# Substitutions in a nanobody against a DUF4442 domain-containing protein

The target is a DUF4442 domain-containing protein from a Gammaproteobacteria bacterium.

Target sequence: MLPAGATLFSLFLGWYAPYSGTIRARLEALEPGFARVVLRDRRGVRNHLKSIHAIALINLGEIATGLAVLSTLPGNMRGIVLGLNAEYLKKARGKLTASAKFELPAKIDDNTPCQARTDIVDEAGEVVAIIRADWLIGYKKQL

Starting nanobody, numbered sequentially along its chain: DVQLVESGGGLVQPGGSLRLSCAASESADALRMAAWYRQGPGEQRELVAVILSGFPPKYADSVKGRFTISRDNAKNMVYLLMSNLRPEDTAVYYCNRGGLGPWGQGTQVTVSS

Folding the sequences together gives this model.
Amino acid sequence: MLPAGATLFSLFLGWYAPYSGTIRARLEALEPGFARVVLRDRRGVRNHLKSIHAIALINLGEIATGLAVLSTLPGNMRGIVLGLNAEYLKKARGKLTASAKFELPAKIDDNTPCQARTDIVDEAGEVVAIIRADWLIGYKKQL
Amino acid sequence: DVQLVESGGGLVQPGGSLRLSCAASESADALRMAAWYRQGPGEQRELVAVILSGFPPKYADSVKGRFTISRDNAKNMVYLLMSNLRPEDTAVYYCNRGGLGPWGQGTQVTVSS
């Protein structure tokens, strides 16, 4: 049994991004250009209205889209998120699933803007939030 | 369907060294996000060392300065070099893609005089 409801993925994530580890997300699937991440409805991620907090939703979306982007990048490339946008469509309750798919742009130079998106769904399959991550990708500098 | 296979465990005296290996059956990208976990008798699985492409490796405080995680992209391998081993390091060691199932069988490390 993991301490305080942590998942083995959230422990790993928390070493690099401590804030993101706190939502205790579970990684369900990871393939090149695809990630599925699950968030459990628990007190530690709820707002004052007993729905899942808007910031937890944007963080879930950031994790899923970030994994989708980074799993596609070749070893000689790097990426950085420049912006996050969230659209909240429904009160979020219960288990939430963020699935993100990403394909590299056809042309990539030193600094190529791109976007990754996830529609976060509840157990009924309804979209509760749409998260868009704006990325800048390019080749690593030689040192 | 990435299969990860741990190897290199064994019986070693305190102060000794071992190198654990983690082989992926598929492309080099499979090990961009990799970690070593360990589980001692009756204990919870704990994180030991992590490597994430583009970032410095990180370690549990109990192993800092003694263990080194590394990746060989050409061989599609991740390693854990363990030095100055202590009896407390006795555990089954698991290589994993940052907590993503399924888990391998692990490799037993036993530090005993």

All structures and binding effects here are computed estimates that await confirmation by experiment.

## Step 1: Asparagine in place of Arg32, arginine in place of Tyr59, histidine in place of Gly98

The nanobody's Arg32, in CDR1, hydrogen-bonds to the backbone of target Leu70 and Leu73. Tyr59 in CDR2 grazes target Trp15, and Gly98 in CDR3 grazes target Leu8, Phe9 and Phe12.

Together, the substitutions are expected to weaken binding greatly. No reliable complex emerges, and none of them can be blamed alone. The starting design remains the parent, on which the next step builds.

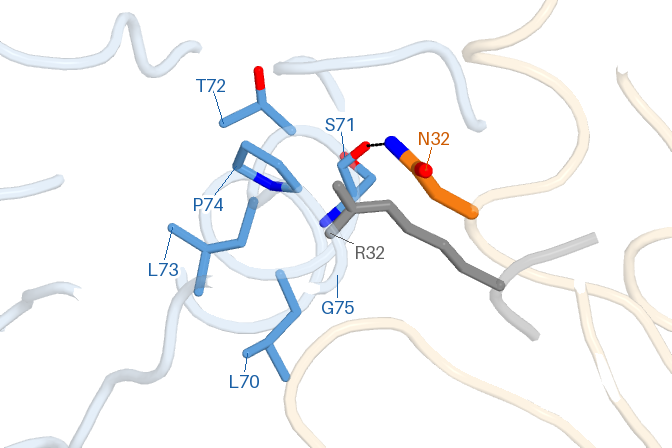
Asparagine in place of Arg32 near target Leu70 to Gly75, with the old side chain gray, the new one orange and target residues blue. Throughout, dashed lines are the polar contacts of just the one model drawn; the text goes by what most predictions agree on, which may be fewer bonds.

## Step 2: Proline in place of Gly99

Gly99, in CDR3, only brushes target Leu8 and Phe9. With proline here, predicted binding suffers badly, and the parent stays. The binding mode is uncertain, but proline's rigid ring may forbid a loop shape that glycine allows.

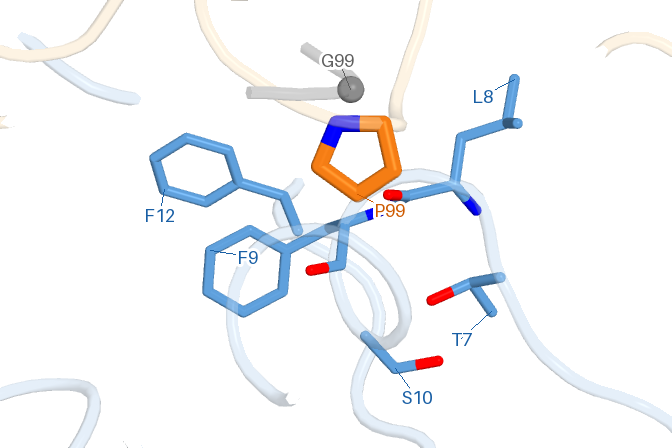
Proline in place of Gly99, overlaid on the parent's pose near target Leu8, Phe9 and Phe12.

## Step 3: Glutamate in place of Asp29, leucine in place of Gly98, proline in place of Gly101

Asp29 in CDR1 and Gly101 in CDR3 have no lasting target contact, while Gly98 skims target Leu8, Phe9 and Phe12. If all three substitutions are made, binding is predicted to be better, and this design becomes the parent.

Glu29 now rests against target Pro32 and Leu98 against target Phe12, while Pro101 stays clear. The nanobody's Met33 trades target Phe12 for Leu67 and Leu70. Burying more hydrophobic surface may help, though no single substitution can take the credit.

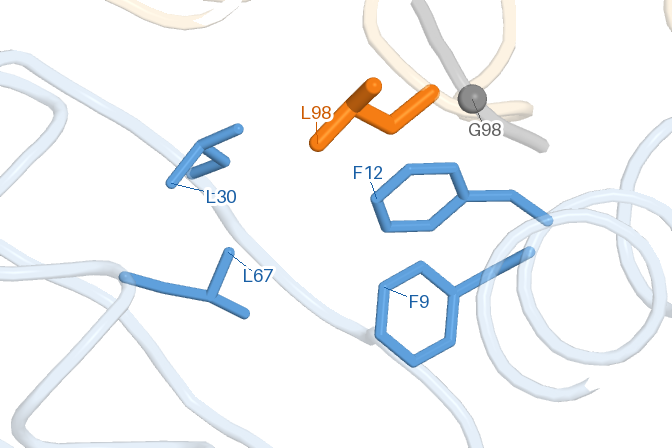
Leucine in place of Gly98, with target Phe9, Phe12, Leu30 and Leu67.

## Step 4: Glutamate in place of Leu100

Leu100, in CDR3, lies against target Leu27 and Leu30. Glutamate here is expected to weaken binding sharply and is dropped. No dependable pose is found, but burying a charge against two leucines would probably be costly.

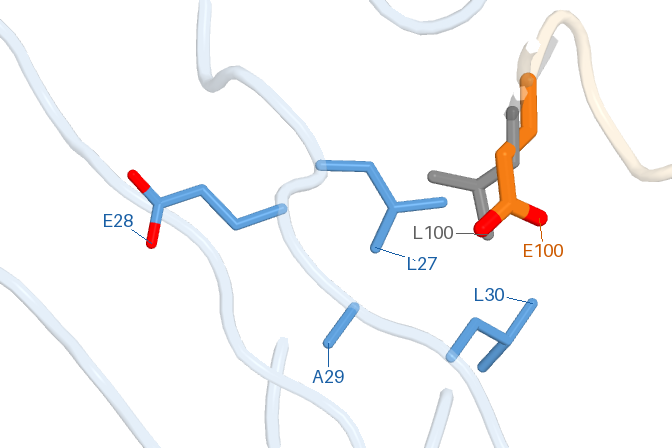
Glutamate in place of Leu100, with target Leu27 to Leu30.

## Step 5: Isoleucine in place of Lys58

Lys58, in CDR2, lies along target Trp15 and Tyr16 and hydrogen-bonds to the backbone of both. With isoleucine, modelled binding suffers, so the parent stands.

Ile58 still touches both aromatic residues, but its side chain cannot donate a hydrogen bond, which likely explains the loss.

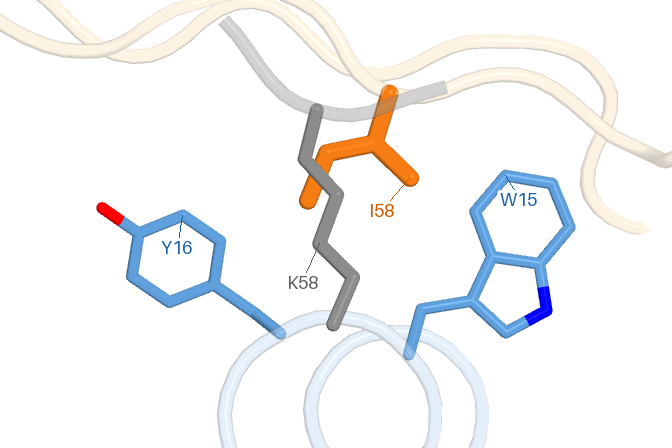
Isoleucine in place of Lys58, with target Trp15 and Tyr16.

## Step 6: Serine in place of Gly99

In this parent, Gly99 lightly touches target Gly5, Ala6, Leu8 and Phe9. If serine is introduced, binding is predicted to be far poorer, and glycine stays.

Ser99 contacts target Leu8 and hydrogen-bonds to its backbone, but the nanobody's framework loses Tyr37's hydrogen bond and Arg45's packing with that same residue. Taken with the proline result, this suggests that the loop needs glycine's small size or flexibility.

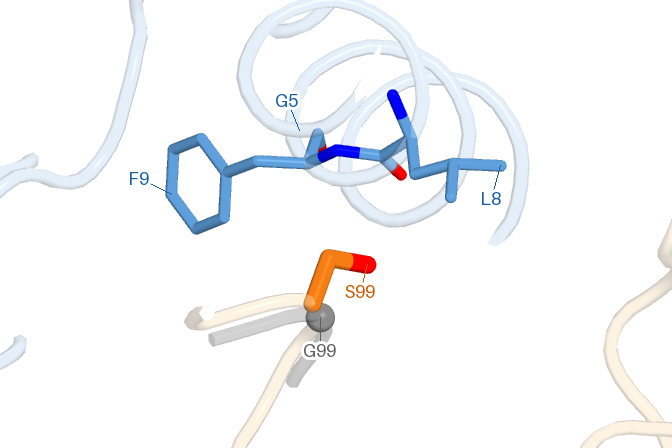
Serine in place of Gly99, with target Gly5, Leu8 and Phe9.

## Step 7: Leucine in place of Met33

Met33, in CDR1, sits against Leu67, Leu70 and Ser71 on a target helix. Leucine is expected to improve binding and is carried forward.

Leu33 keeps target Leu70 and Ser71 and exchanges Leu67 for Leu30, on a strand. Its branched, less flexible side chain may fit better between helix and strand.

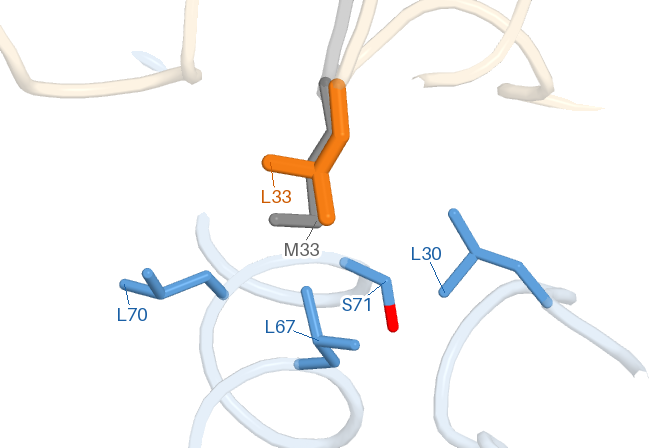
Leucine in place of Met33, with target Leu30, Leu67, Leu70 and Ser71.

## Step 8: Isoleucine in place of Lys58, in the Leu33 parent

Lys58 still contacts target Trp15 and Tyr16, now with a hydrogen bond to the Trp15 backbone only. With isoleucine in this setting, computed binding suffers heavily, and lysine is retained.

The hydrogen bond again disappears, and the nanobody's Leu47 loses target Leu11. A new contact between its Ala60 and target Trp15 apparently cannot compensate.

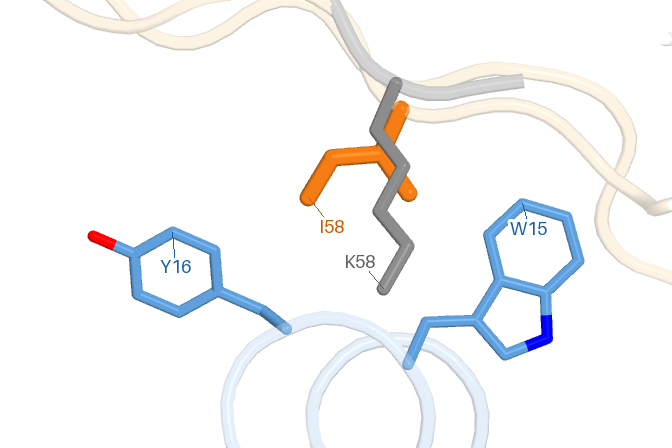
Isoleucine in place of Lys58, beside target Trp15 and Tyr16.

## Step 9: Isoleucine in place of Leu33, tryptophan in place of Leu98, methionine in place of Pro101

Leu33 contacts target Leu30, Leu70 and Ser71, Leu98 meets target Phe9 and Phe12, and Pro101 now touches target Gly5. If all three are replaced, binding is expected to be much poorer, so the parent stays.

There is no trustworthy pose to inspect. Tryptophan may be too bulky, but its effect cannot be separated from the others.

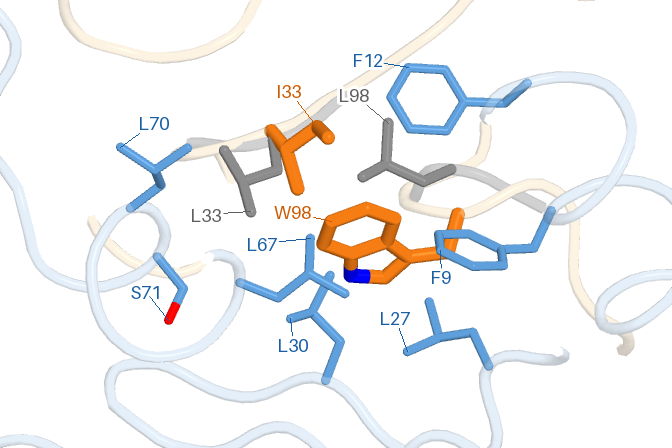
Tryptophan in place of Leu98 and isoleucine in place of Leu33, overlaid on the parent's pose near target Phe9, Phe12, Leu30 and Leu70.

## Step 10: Asparagine in place of Arg32

Arg32 now rests on target Thr72 and Leu73 and hydrogen-bonds to the Leu73 backbone. Asparagine alone is expected to improve binding, giving a new parent.

Asn32 hydrogen-bonds to the backbone of both target Ser71 and Leu73, and the nanobody's Glu29 gains a hydrogen bond to target Thr72. A short amide seems well suited to the end of this helix. The same substitution appears in step 1, with two companions and a different parent, so a poor combination need not condemn each of its parts.

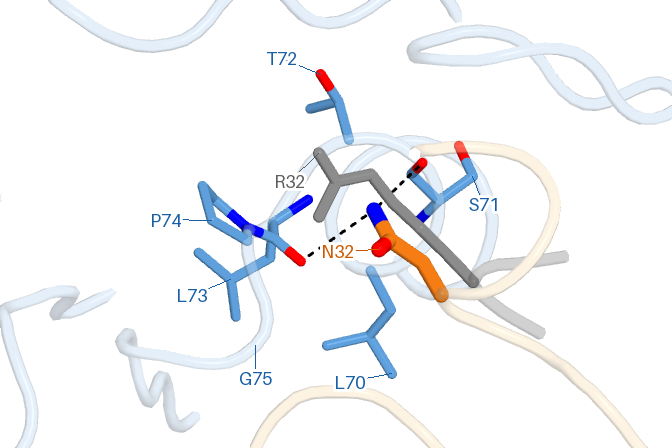
Asparagine in place of Arg32, with target Leu70 to Gly75.

## Step 11: Lysine in place of Pro56

Pro56, in CDR2, has no persistent target contact in this parent. With lysine, predicted binding is essentially unaffected, and the parent is kept. Lys56 finds no partner either, which probably explains why so little changes.

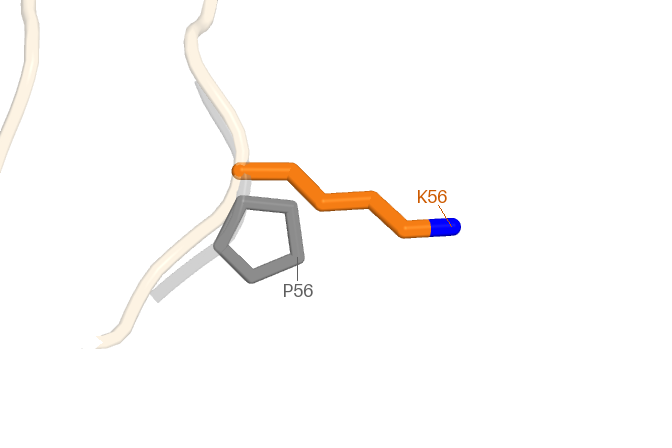
Lysine in place of Pro56, with no target residue near enough to draw.

## Step 12: Valine in place of Lys58, phenylalanine in place of Tyr59, histidine in place of Leu98

Lys58 hydrogen-bonds to target Trp15, which Tyr59 grazes, and Leu98 lies against target Phe9 and Phe12. If these substitutions are made, binding is predicted to be far poorer, and none is kept.

The complex cannot be modelled reliably. Losing lysine's amine and placing a polar ring against the phenylalanines could both contribute.

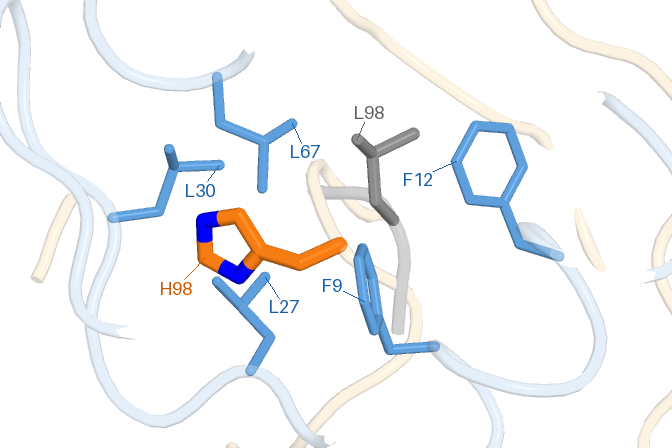
Histidine in place of Leu98, overlaid on the parent's pose near target Phe9, Phe12, Leu27, Leu30 and Leu67.

## Step 13: Methionine in place of Leu33, isoleucine in place of Lys58, glutamate in place of Gly99

Leu33 touches target Leu30, Leu70 and Ser71, Lys58 engages target Trp15 and Tyr16, and Gly99 brushes target Leu8 and Phe9. The combination is expected to weaken binding severely and is discarded.

No convincing pose results. Earlier steps favor the parent's residue at each position, so all three substitutions may play a part.

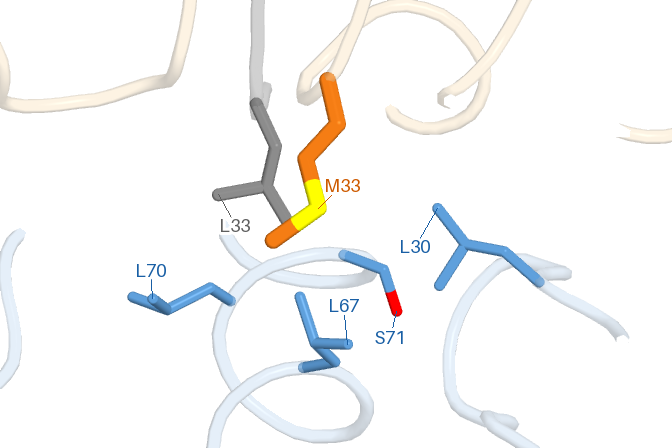
Methionine in place of Leu33, with target Leu30, Leu67, Leu70 and Ser71.

## Step 14: Proline in place of Ala28

Ala28, in CDR1, makes no stable contact with the target. With proline, modelled binding is about the same, and alanine stays. Pro28 also remains clear of the target. The hydrogen bond from Glu29 to target Thr72 is lost, suggesting that it contributes little.

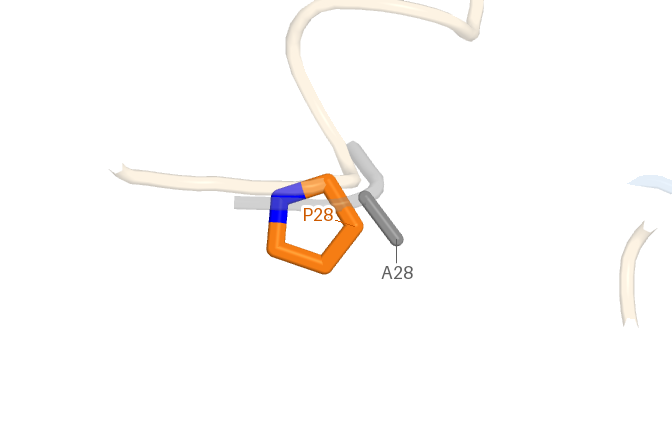
Proline in place of Ala28, with no target residue close enough to show.

## Step 15: Tyrosine in place of Lys58

Lys58 lies across target Trp15 and Tyr16, hydrogen-bonding to the Trp15 backbone. If tyrosine takes over, binding is expected to be much poorer, so the parent stands.

Tyr58 touches both residues but lacks that bond, and the nanobody's Val50 and Ser53 lose contacts with target Tyr16 and Pro74, respectively. As with isoleucine, packing alone seems unable to replace lysine's amine.

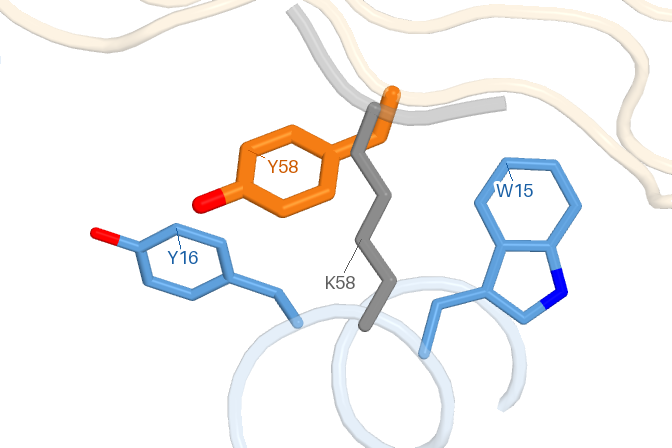
Tyrosine in place of Lys58, with target Trp15 and Tyr16.

## Step 16: Phenylalanine in place of Glu29, methionine in place of Ala34, isoleucine in place of Lys58

Glu29 contacts target Pro32 and Thr72, Ala34 in CDR1 has no regular target partner, and Lys58 engages target Trp15 and Tyr16. This set is expected to weaken binding greatly and is not kept.

Phe29 and Ile58 preserve the packing but lose the hydrogen bonds, while Met34 stays off the target. Ile58 is a plausible cause given earlier steps, though it is not isolated here.

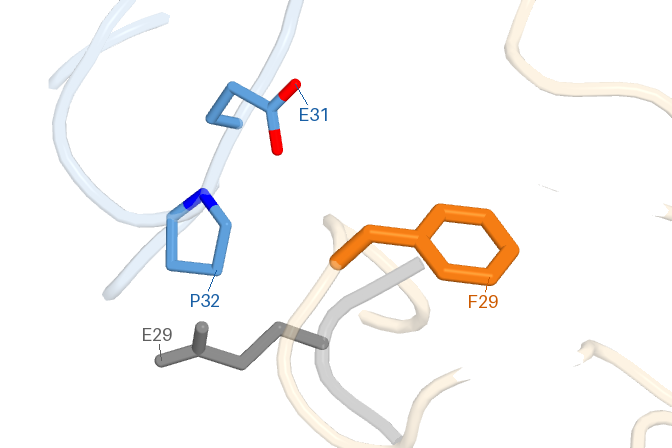
Phenylalanine in place of Glu29 near target Glu31 and Pro32, with the parent overlaid on the new pose.

## Step 17: Phenylalanine in place of Leu100

Leu100 now lies along the target strand from Leu27 to Leu30. With phenylalanine, computed binding is largely unaffected, and leucine stays. Phe100 covers the same stretch. Set beside the glutamate result, this suggests that hydrophobicity matters more here than exact shape.

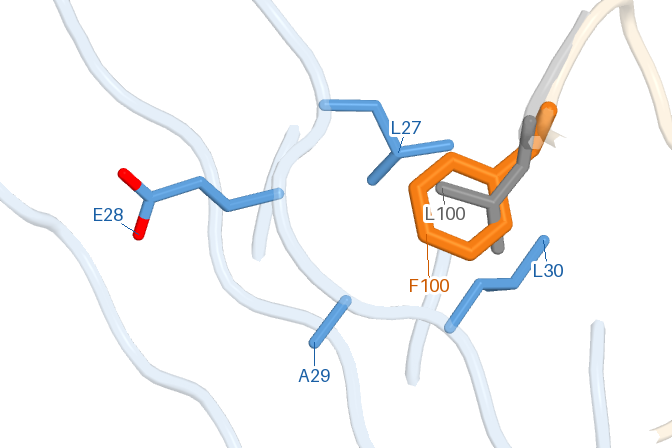
Phenylalanine in place of Leu100, with target Leu27 to Leu30.

## Step 18: Proline in place of Phe55

Phe55, in CDR2, leans on target Leu70. If proline is introduced, binding is predicted to be poorer, and the parent is retained.

Pro55 merely grazes target Tyr16, and the nanobody's Leu52 loses target Phe12. The smaller residue probably buries less surface and may reshape the loop.

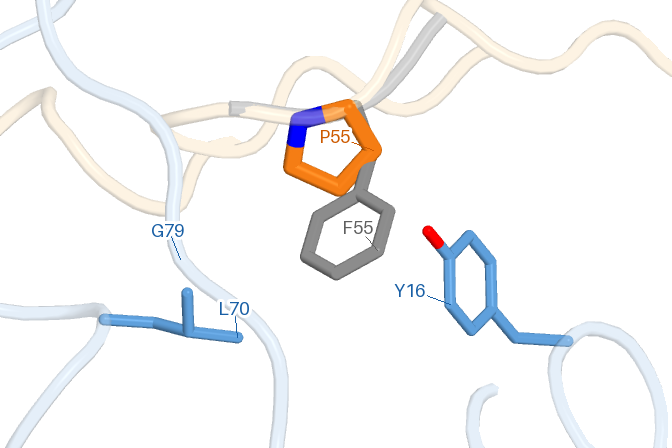
Proline in place of Phe55, with target Tyr16, Leu70 and Gly79.

## The resulting design

The best design is the parent from step 10, predicted to bind far better than the start, with a confidently modelled interface. It carries Glu29, Leu98 and Pro101 from step 3, Leu33 from step 7 and Asn32 from step 10.

Final sequence: DVQLVESGGGLVQPGGSLRLSCAASESAEALNLAAWYRQGPGEQRELVAVILSGFPPKYADSVKGRFTISRDNAKNMVYLLMSNLRPEDTAVYYCNRLGLPPWGQGTQVTVSS

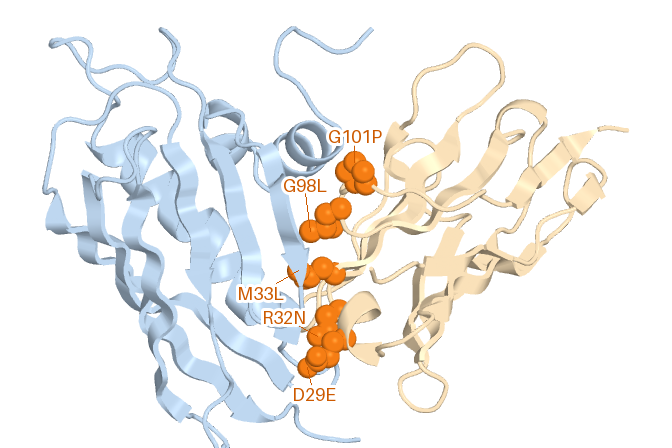
The whole final complex, with the target pale blue, the nanobody pale orange and side chains that differ from the start as orange spheres.

## What this target wants from a binder

The predictions favor hydrophobic packing combined with hydrogen bonds to the target's backbone. The nanobody's Leu47, Val50, Leu52 and Leu98 cover the target's aromatic patch of Phe9, Phe12, Trp15 and Tyr16, while its Tyr37, Arg45 and Trp103 surround target Leu8. Near target Leu70, leucine is preferred to methionine at nanobody position 33, and phenylalanine to proline at 55. Position 100 accepts either leucine or phenylalanine.

For the hydrogen bonds, the predictions favor a short amide at nanobody position 32, reaching target Ser71 and Leu73, and lysine at 58, reaching target Trp15. The nanobody's Gln44, Ser53 and Arg97 also bond to target backbone, though their importance is untested.

The substitutions to avoid in the nanobody are those that remove the amine at 58, put a negative charge at 100 or replace Gly99. Those tried at 28 and 56, which lack lasting contacts, bring no predicted gain.